# Nanobody swaps against a bacterial TfoX C-terminal domain-containing protein

Target: MTELTSMTNIGAEMARKLRAVGIHSAEELMETGSKEAFFRLKTLYPQVCLVHLYTLEGAVQNVEFNSLSRDQKRDLRAFSDCLKGRTPPPPKAANPSENEDRL

Starting nanobody (numbered sequentially, as is the target): EVQLQESGGGLVQAGGSLRLSCAASGRTFGIRYMGWFRQAPGKEREFVAEIFLRIDFTYYADSVKGRFTISRDNAKNTVYLQMNSLKPEDTAVYYCAAVSKGGSRSDYWGQGTQVTVSS

Computed backbone of the complex, before any changes:
Amino acid sequence: MTELTSMTNIGAEMARKLRAVGIHSAEELMETGSKEAFFRLKTLYPQVCLVHLYTLEGAVQNVEFNSLSRDQKRDLRAFSDCLKGRTPPPPKAANPSENEDRL
Amino acid sequence: EVQLQESGGGLVQAGGSLRLSCAASGRTFGIRYMGWFRQAPGKEREFVAEIFLRIDFTYYADSVKGRFTISRDNAKNTVYLQMNSLKPEDTAVYYCAAVSKGGSRSDYWGQGTQVTVSS
Repeated sequence: MTELTSMTNIGAEMARKLRAVGIHSAEELMETGSKEAFFRLKTLYPQVCLVHLYTLEGAVQNVEFNSLSRDQKRDLRAFSDCLKGRTPPPPKAANPSENEDRL
Repeated sequence: EVQLQESGGGLVQAGGSLRLSCAASGRTFGIRYMGWFRQAPGKEREFVAEIFLRIDFTYYADSVKGRFTISRDNAKNTVYLQMNSLKPEDTAVYYCAAVSKGGSRSDYWGQGTQVTVSS
């Protein structure tokens, strides 16, 4: 398992927050994805904002978040805007291989 | 390595309904999100709806909330967009998109299906 802090854009503070929401390694963050990780973080840490979502997407893609394209940022902003006032559902079984109907 | 095939587009009267389908094939393991975007002539592509496959979470653009429903068939690697109460401003080419896991730029797009809503 690879430490979260080895990922681009991920420092000690972000790594601590990710662990608090059940993401303990680089592999787990890549499996969870930026949008779901951000949703969990936003629920526990209300101060988390759009820049943190960019940070997470950059980490998953192994690029500095300032290098995300305009289209990528627009998609992430749309997601962040849609989350206002919503509570994330509980994780289903917490295992990606347990996703229903994965073919 | 993932192929997306849309179907179900067509011409419909305002107030009518259509259901779009997007079938995914190929190496579909690891697809994390599937969703719908649309593009009208002369406009930028616009987000419509998306589903997080891991947790069955759905979300919608404000312009379609309450009228459109995204869903999936658990058995078939297929995502649907049920479009009700259609308006002329919903006229566009609708694209299916899929995002796989990992740090790669793994966005996959279908070829699009035309939806035309006549008044």

All structures and binding changes described here were predicted by computation, and none was measured experimentally.

## The CDR2 backbone and CDR3

The first mutant was T58A+S104T. Binder T58 hydrogen-bonded to target R86 through its backbone, while binder S104 only grazed target Q61. The pair underperformed the starting design in silico and gave no reliable pose. Alanine retains the backbone groups, so the loss had no obvious cause and could not be assigned to either swap.

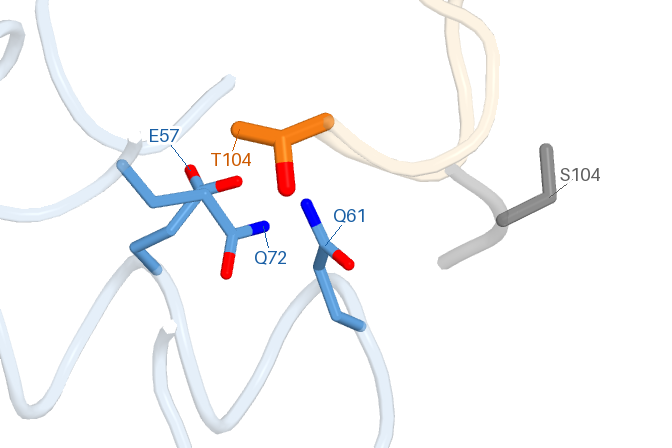
S104T overlaid on the earlier pose, with the old side chain in gray, the new one in orange and target E57, Q61 and Q72 in blue. Each close-up shows one of several predicted models, with close polar atoms joined by dashes; the text counts only contacts that most of the models share.

K101H replaced a CDR3 lysine that lay against target E31 and formed a salt bridge with it. The modelled interaction got weaker, and the binder's placement became uncertain. Histidine is shorter and mostly neutral, so it probably could not sustain the charge pairing.

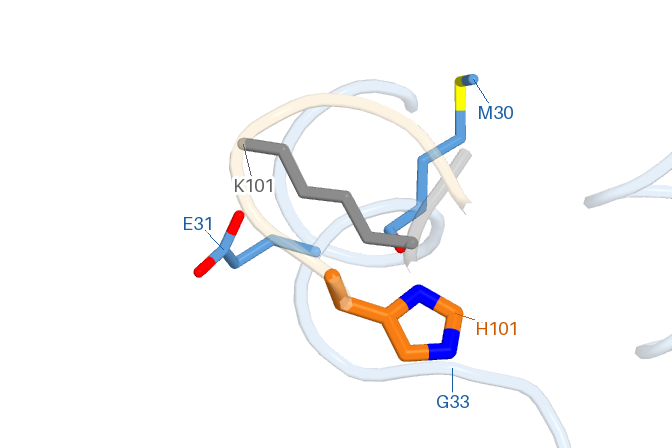
K101H with target M30, E31 and G33.

G103N added a side chain where the binder's glycine lightly brushed target M30, V60 and Q61. In this background the swap was expected to hurt. No dependable pose emerged to show why.

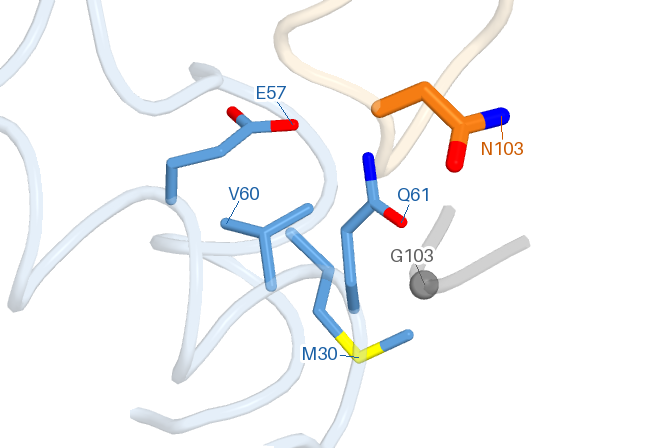
G103N overlaid on the earlier pose, with target M30, E57, V60 and Q61.

## CDR1 and CDR2 along the target's helices

Y59W enlarged a CDR2 tyrosine that hydrogen-bonded to target K35 and rested on target F79 and C82. It was expected to reduce affinity, and the complex was poorly defined. Tryptophan lacks the hydroxyl and needs more room, either of which may have mattered.

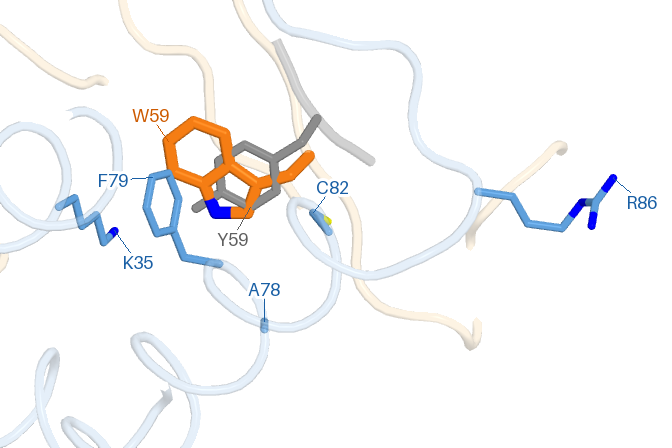
Y59W with target K35, A78, F79, C82 and R86.

Y33F removed the hydroxyl from a CDR1 ring that leaned on target K35. This mutant underperformed in silico, with no trustworthy docking arrangement. Because the ring was preserved, the result suggested that the hydroxyl had a role beyond simple packing.

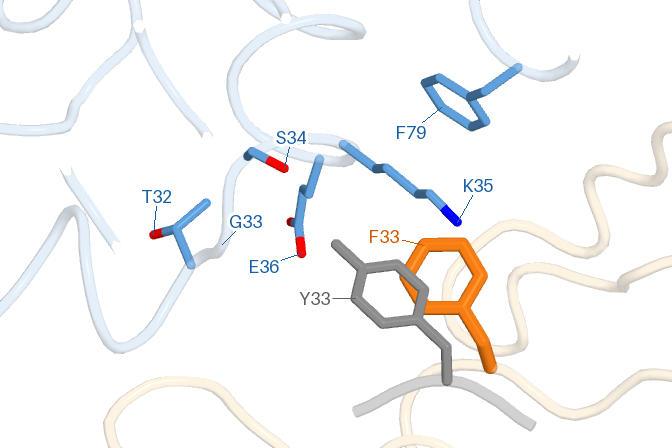
Y33F with target residues T32 to E36 and F79.

In I55W, the original CDR2 isoleucine made only glancing contact with target E36, P89, P91 and K92. The swap weakened the modelled interaction and left the pose unresolved. The large indole may have been hard to accommodate beside the target's proline-rich loop.

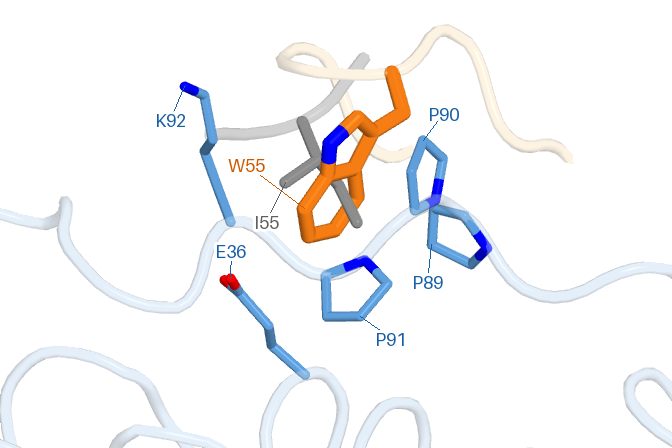
I55W with target E36 and P89 to K92.

F57Y added a hydroxyl to a binder phenylalanine nestled among target F39, L83, R86 and P89. The change was expected to hurt, and no clear binding mode was found. A polar group plausibly fitted poorly in this largely nonpolar patch.

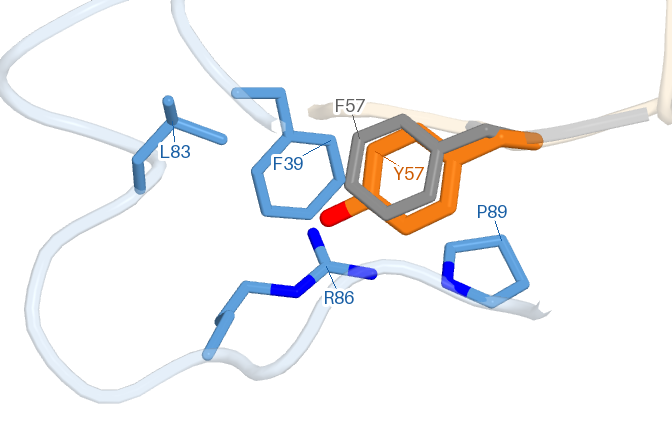
F57Y overlaid on the earlier pose, with target F39, L83, R86 and P89.

R32H altered a CDR1 arginine that lay along target E31 and T32 and hydrogen-bonded to the E31 backbone. Affinity was predicted to fall, and the mutant could not be placed reliably. Histidine probably lacked the reach and positive charge suited to this acidic spot.

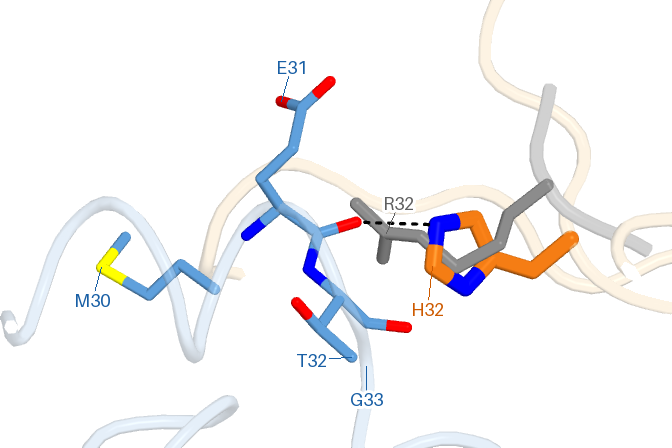
R32H with target M30, E31, T32 and G33.

F29V+F57S shrank two binder phenylalanines. F29 had no persistent contact with the target, whereas F57 covered the patch around target F39 and L83. The pair underperformed in silico and lacked a settled pose. Losing the F57 ring was a plausible cause, although an effect of F29V on CDR1 shape could not be excluded.

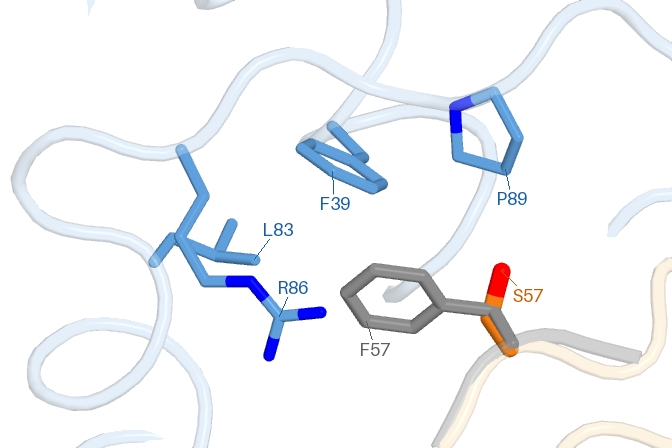
F57S overlaid on the earlier pose, with target F39, L83, R86 and P89.

Y33T+D56G changed the binder ring resting on target K35 and the binder aspartate salt-bridged to target K92. The modelled interaction got weaker, again without a credible pose. Both swaps removed groups that contacted a target lysine, so either could have been responsible. The starting design was still the running best.

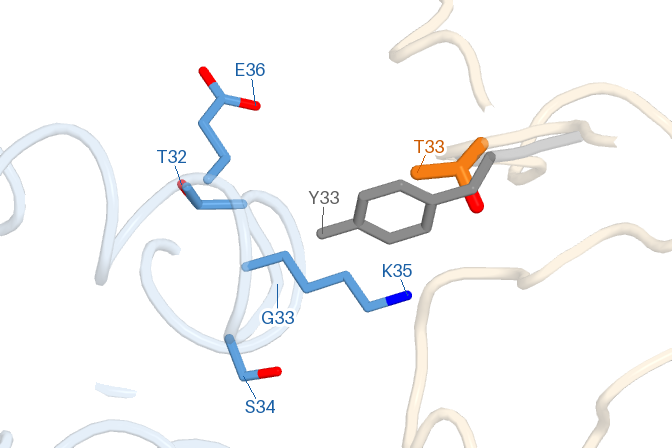
Y33T with target residues T32 to E36.

## CDR2 and the CDR3 edge near target Q61

F52L+S104T combined a swap in CDR2, where F52 sat against target K35 and F79, with one at the CDR3 serine that grazed target Q61. The pair was expected to enhance affinity greatly, and it became the running best. L52 kept both packing partners, and T104 still only skimmed Q61. Elsewhere, binder Y33 gained a hydrogen bond to the target S34 backbone, binder F47 met target A78, and binder R54 took over packing on target T32 from binder R32. The smaller leucine may have let the surfaces settle together differently, but neither swap was tested alone.

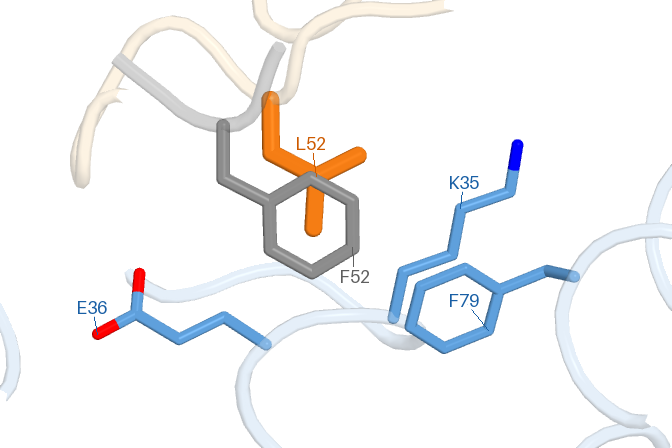
F52L with target K35, E36 and F79.

G103N was then made in this new background, at the binder glycine bordering target M30, V60 and Q61. It outperformed the running best in silico and was carried forward. N103 added only a faint contact with target N62. Binder R32 gained a hydrogen bond to the target M30 backbone and packing on target G33, but lost a salt bridge to target E31. The recent binder Y33 and F47 contacts also disappeared. The contacts gave no simple explanation, and the opposite result in the starting design suggested a dependence on F52L, S104T or both.

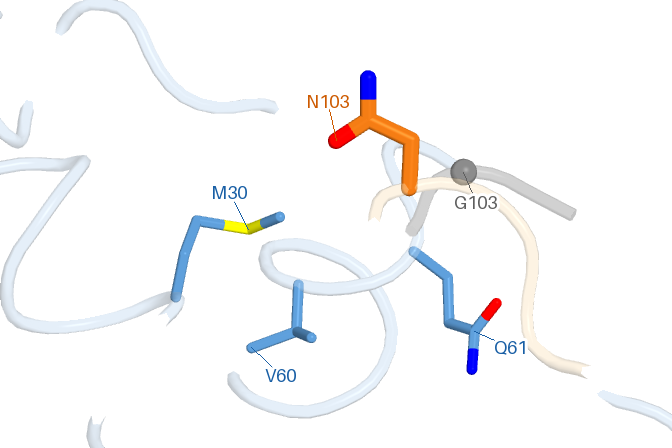
G103N with target M30, V60 and Q61.

L53Y placed an aromatic ring at a CDR2 position that had no stable target contact. The modelled interaction became much weaker. Y53 just reached target K92, binder R54 formed a backbone-to-backbone hydrogen bond with that lysine, and binder F37 and F47 met target D75 and A78, respectively. Binder E50 also moved away from the like-charged target D75. These apparently favorable changes did not account for the loss, so additional contacts alone were a poor guide.

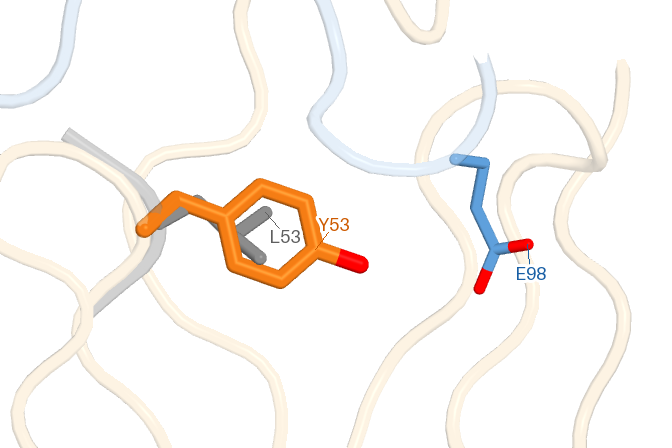
L53Y with target E98.

I55D+N103K introduced two charges. Binder I55 by now packed against target E36 and P89, and binder N103 lightly touched target M30 and V60 to N62. The mutant was expected to reduce affinity sharply and had no well-defined pose. Aspartate may have been repelled by target E36 while giving up nonpolar packing, but the lysine's share of the loss was unknown.

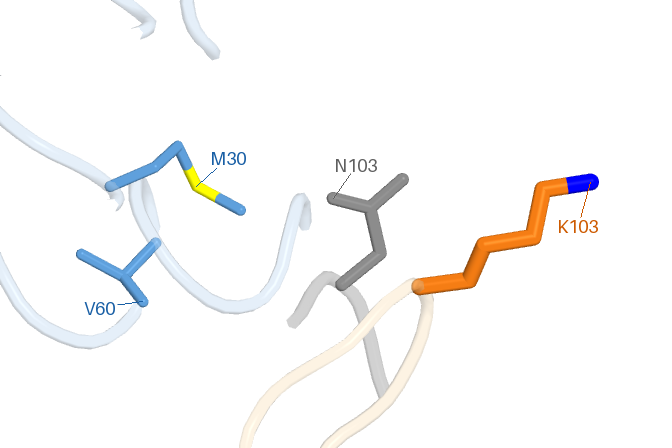
N103K overlaid on the earlier pose, with target M30 and V60.

## CDR1 and CDR3 between target E31, Q61 and the C-terminal tail

M34V changed a CDR1 methionine with no lasting target contact. The swap was expected to help, and it joined F52L, G103N and S104T in the running best. V34 made only marginal contact with the target's terminal L103, which hardly explained the gain. This position usually faces the nanobody core, so the compact, β-branched valine may have acted by supporting the neighboring loops.

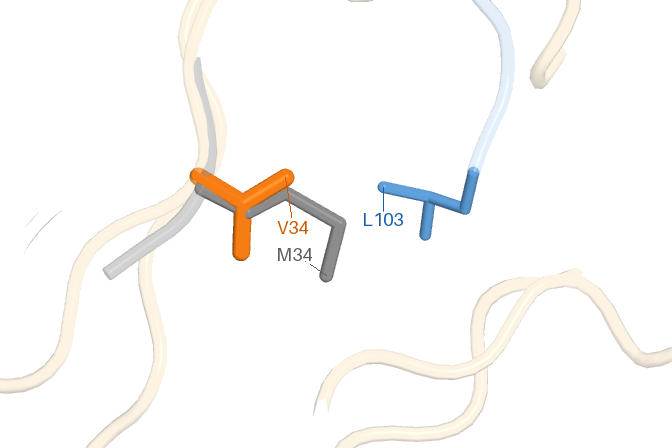
M34V with target L103.

K101H was revisited with the binder lysine now salt-bridged to both target E31 and target D101. It underperformed the running best in silico by a wide margin. H101 hydrogen-bonded to the target M30 backbone and packed against target G33, while binder R32 lost those same contacts. Binder Y33 regained its bond to the target S34 backbone, and binder E50 moved away from target D75. The histidine thus appeared to displace a neighbor without replacing either salt bridge.

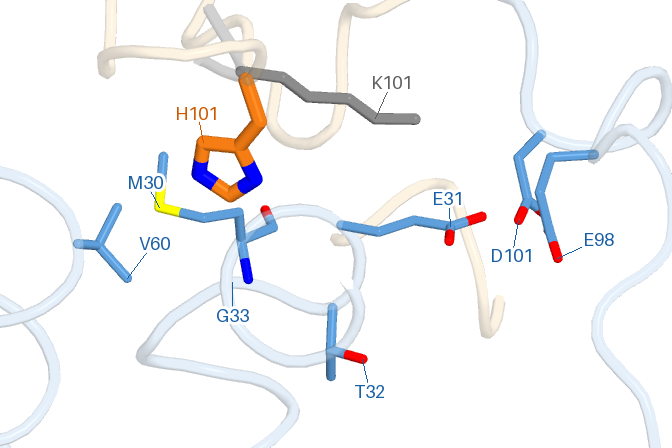
K101H with target M30 to G33, V60, E98 and D101.

R32K kept the positive charge of a binder arginine that hydrogen-bonded to the backbones of target M30 and E31 and lay against target G33. Predicted affinity declined. K32 retained the M30 bond and G33 packing but lost the E31 bond, although binder Y33 again reached the target S34 backbone. Arginine's broad guanidinium group probably spanned the two backbone sites better than lysine's single amine.

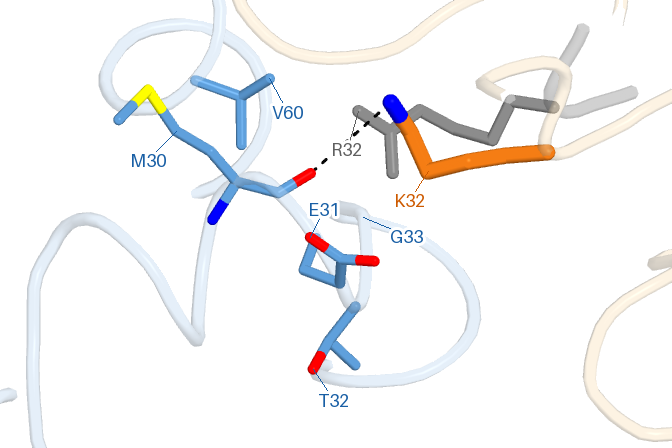
R32K with target M30 to G33 and V60.

R32K+K101H changed both the binder arginine gripping the target backbone and the binder lysine paired with target E31 and D101. The modelled interaction got far weaker. K32 now packed on target E31 and bonded to its backbone, H101 rested on target V60, and binder Y33 bonded to the target S34 backbone. Neither salt bridge of the lysine survived. K101H alone had caused a large predicted loss, so it probably dominated here too.

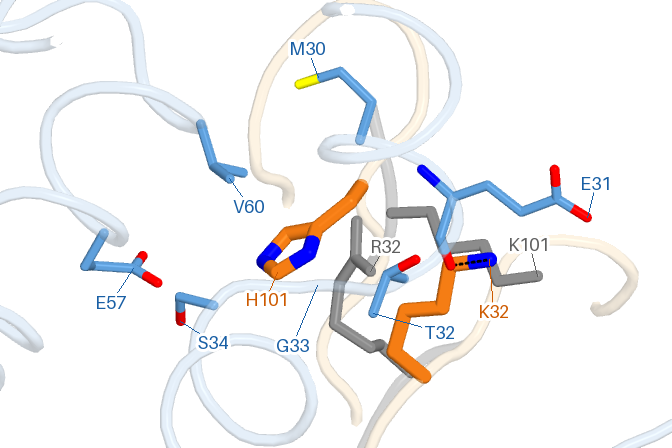
R32K+K101H with target M30 to S34, E57 and V60.

T104R put a long, charged side chain where the binder threonine only skimmed target Q61. Predicted affinity was essentially unchanged, and the swap was not kept. R104 found no regular partner, although binder D56 gained packing on target K92. The position therefore seemed peripheral.

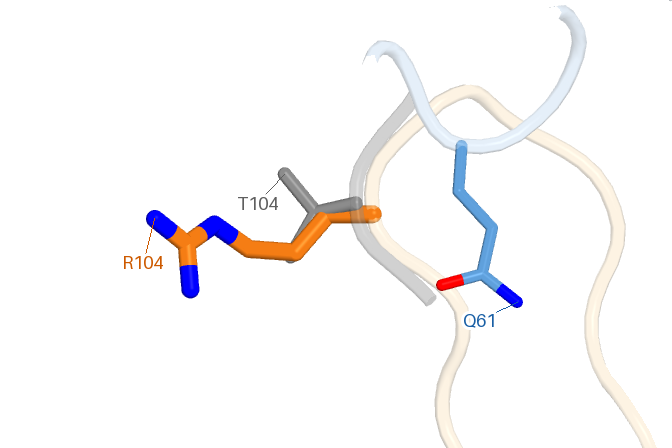
T104R with target Q61.

## The interface as a whole

The best design carried M34V+F52L+G103N+S104T. It had a confidently modelled interface and far outperformed the starting nanobody in silico.

Final nanobody: EVQLQESGGGLVQAGGSLRLSCAASGRTFGIRYVGWFRQAPGKEREFVAEILLRIDFTYYADSVKGRFTISRDNAKNTVYLQMNSLKPEDTAVYYCAAVSKGNTRSDYWGQGTQVTVSS

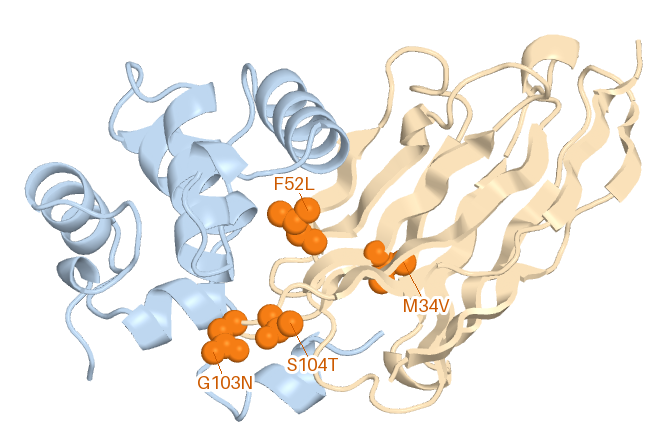
The final complex, with the target in pale blue, the binder in pale orange and the side chains that differ from the start as orange spheres.

The predictions favored long, positively charged binder side chains near target E31. These were arginine at 32, to hydrogen-bond with the target M30 and E31 backbones, and lysine at 101, to pair with target E31 and D101. Binder R54 added salt bridges to target E31 and E36, although it was never varied.

Around target K35 and F79, the favored binder had tyrosines at 33 and 59, each offering a ring and hydrogen bonding, together with L52 and a salt bridge from E50 to K35. Binder F57 supplied a nonpolar ring for target F39, F79, L83 and R86, and binder I55 a medium-sized aliphatic group for target E36 and P89. Binder A24, L53, N74 and N77 surrounded target L103, though this contact with a chain end may be flexible.

Small changes away from the main contacts also mattered. The predictions favored valine at binder 34, and asparagine at binder 103 only once F52L+S104T was present, while binder 104 accepted threonine or arginine. They argued against histidine at binder 32 or 101, lysine at 32, bulkier rings at 53, 55 or 59, and either removing the hydroxyl at 33 or adding one at 57.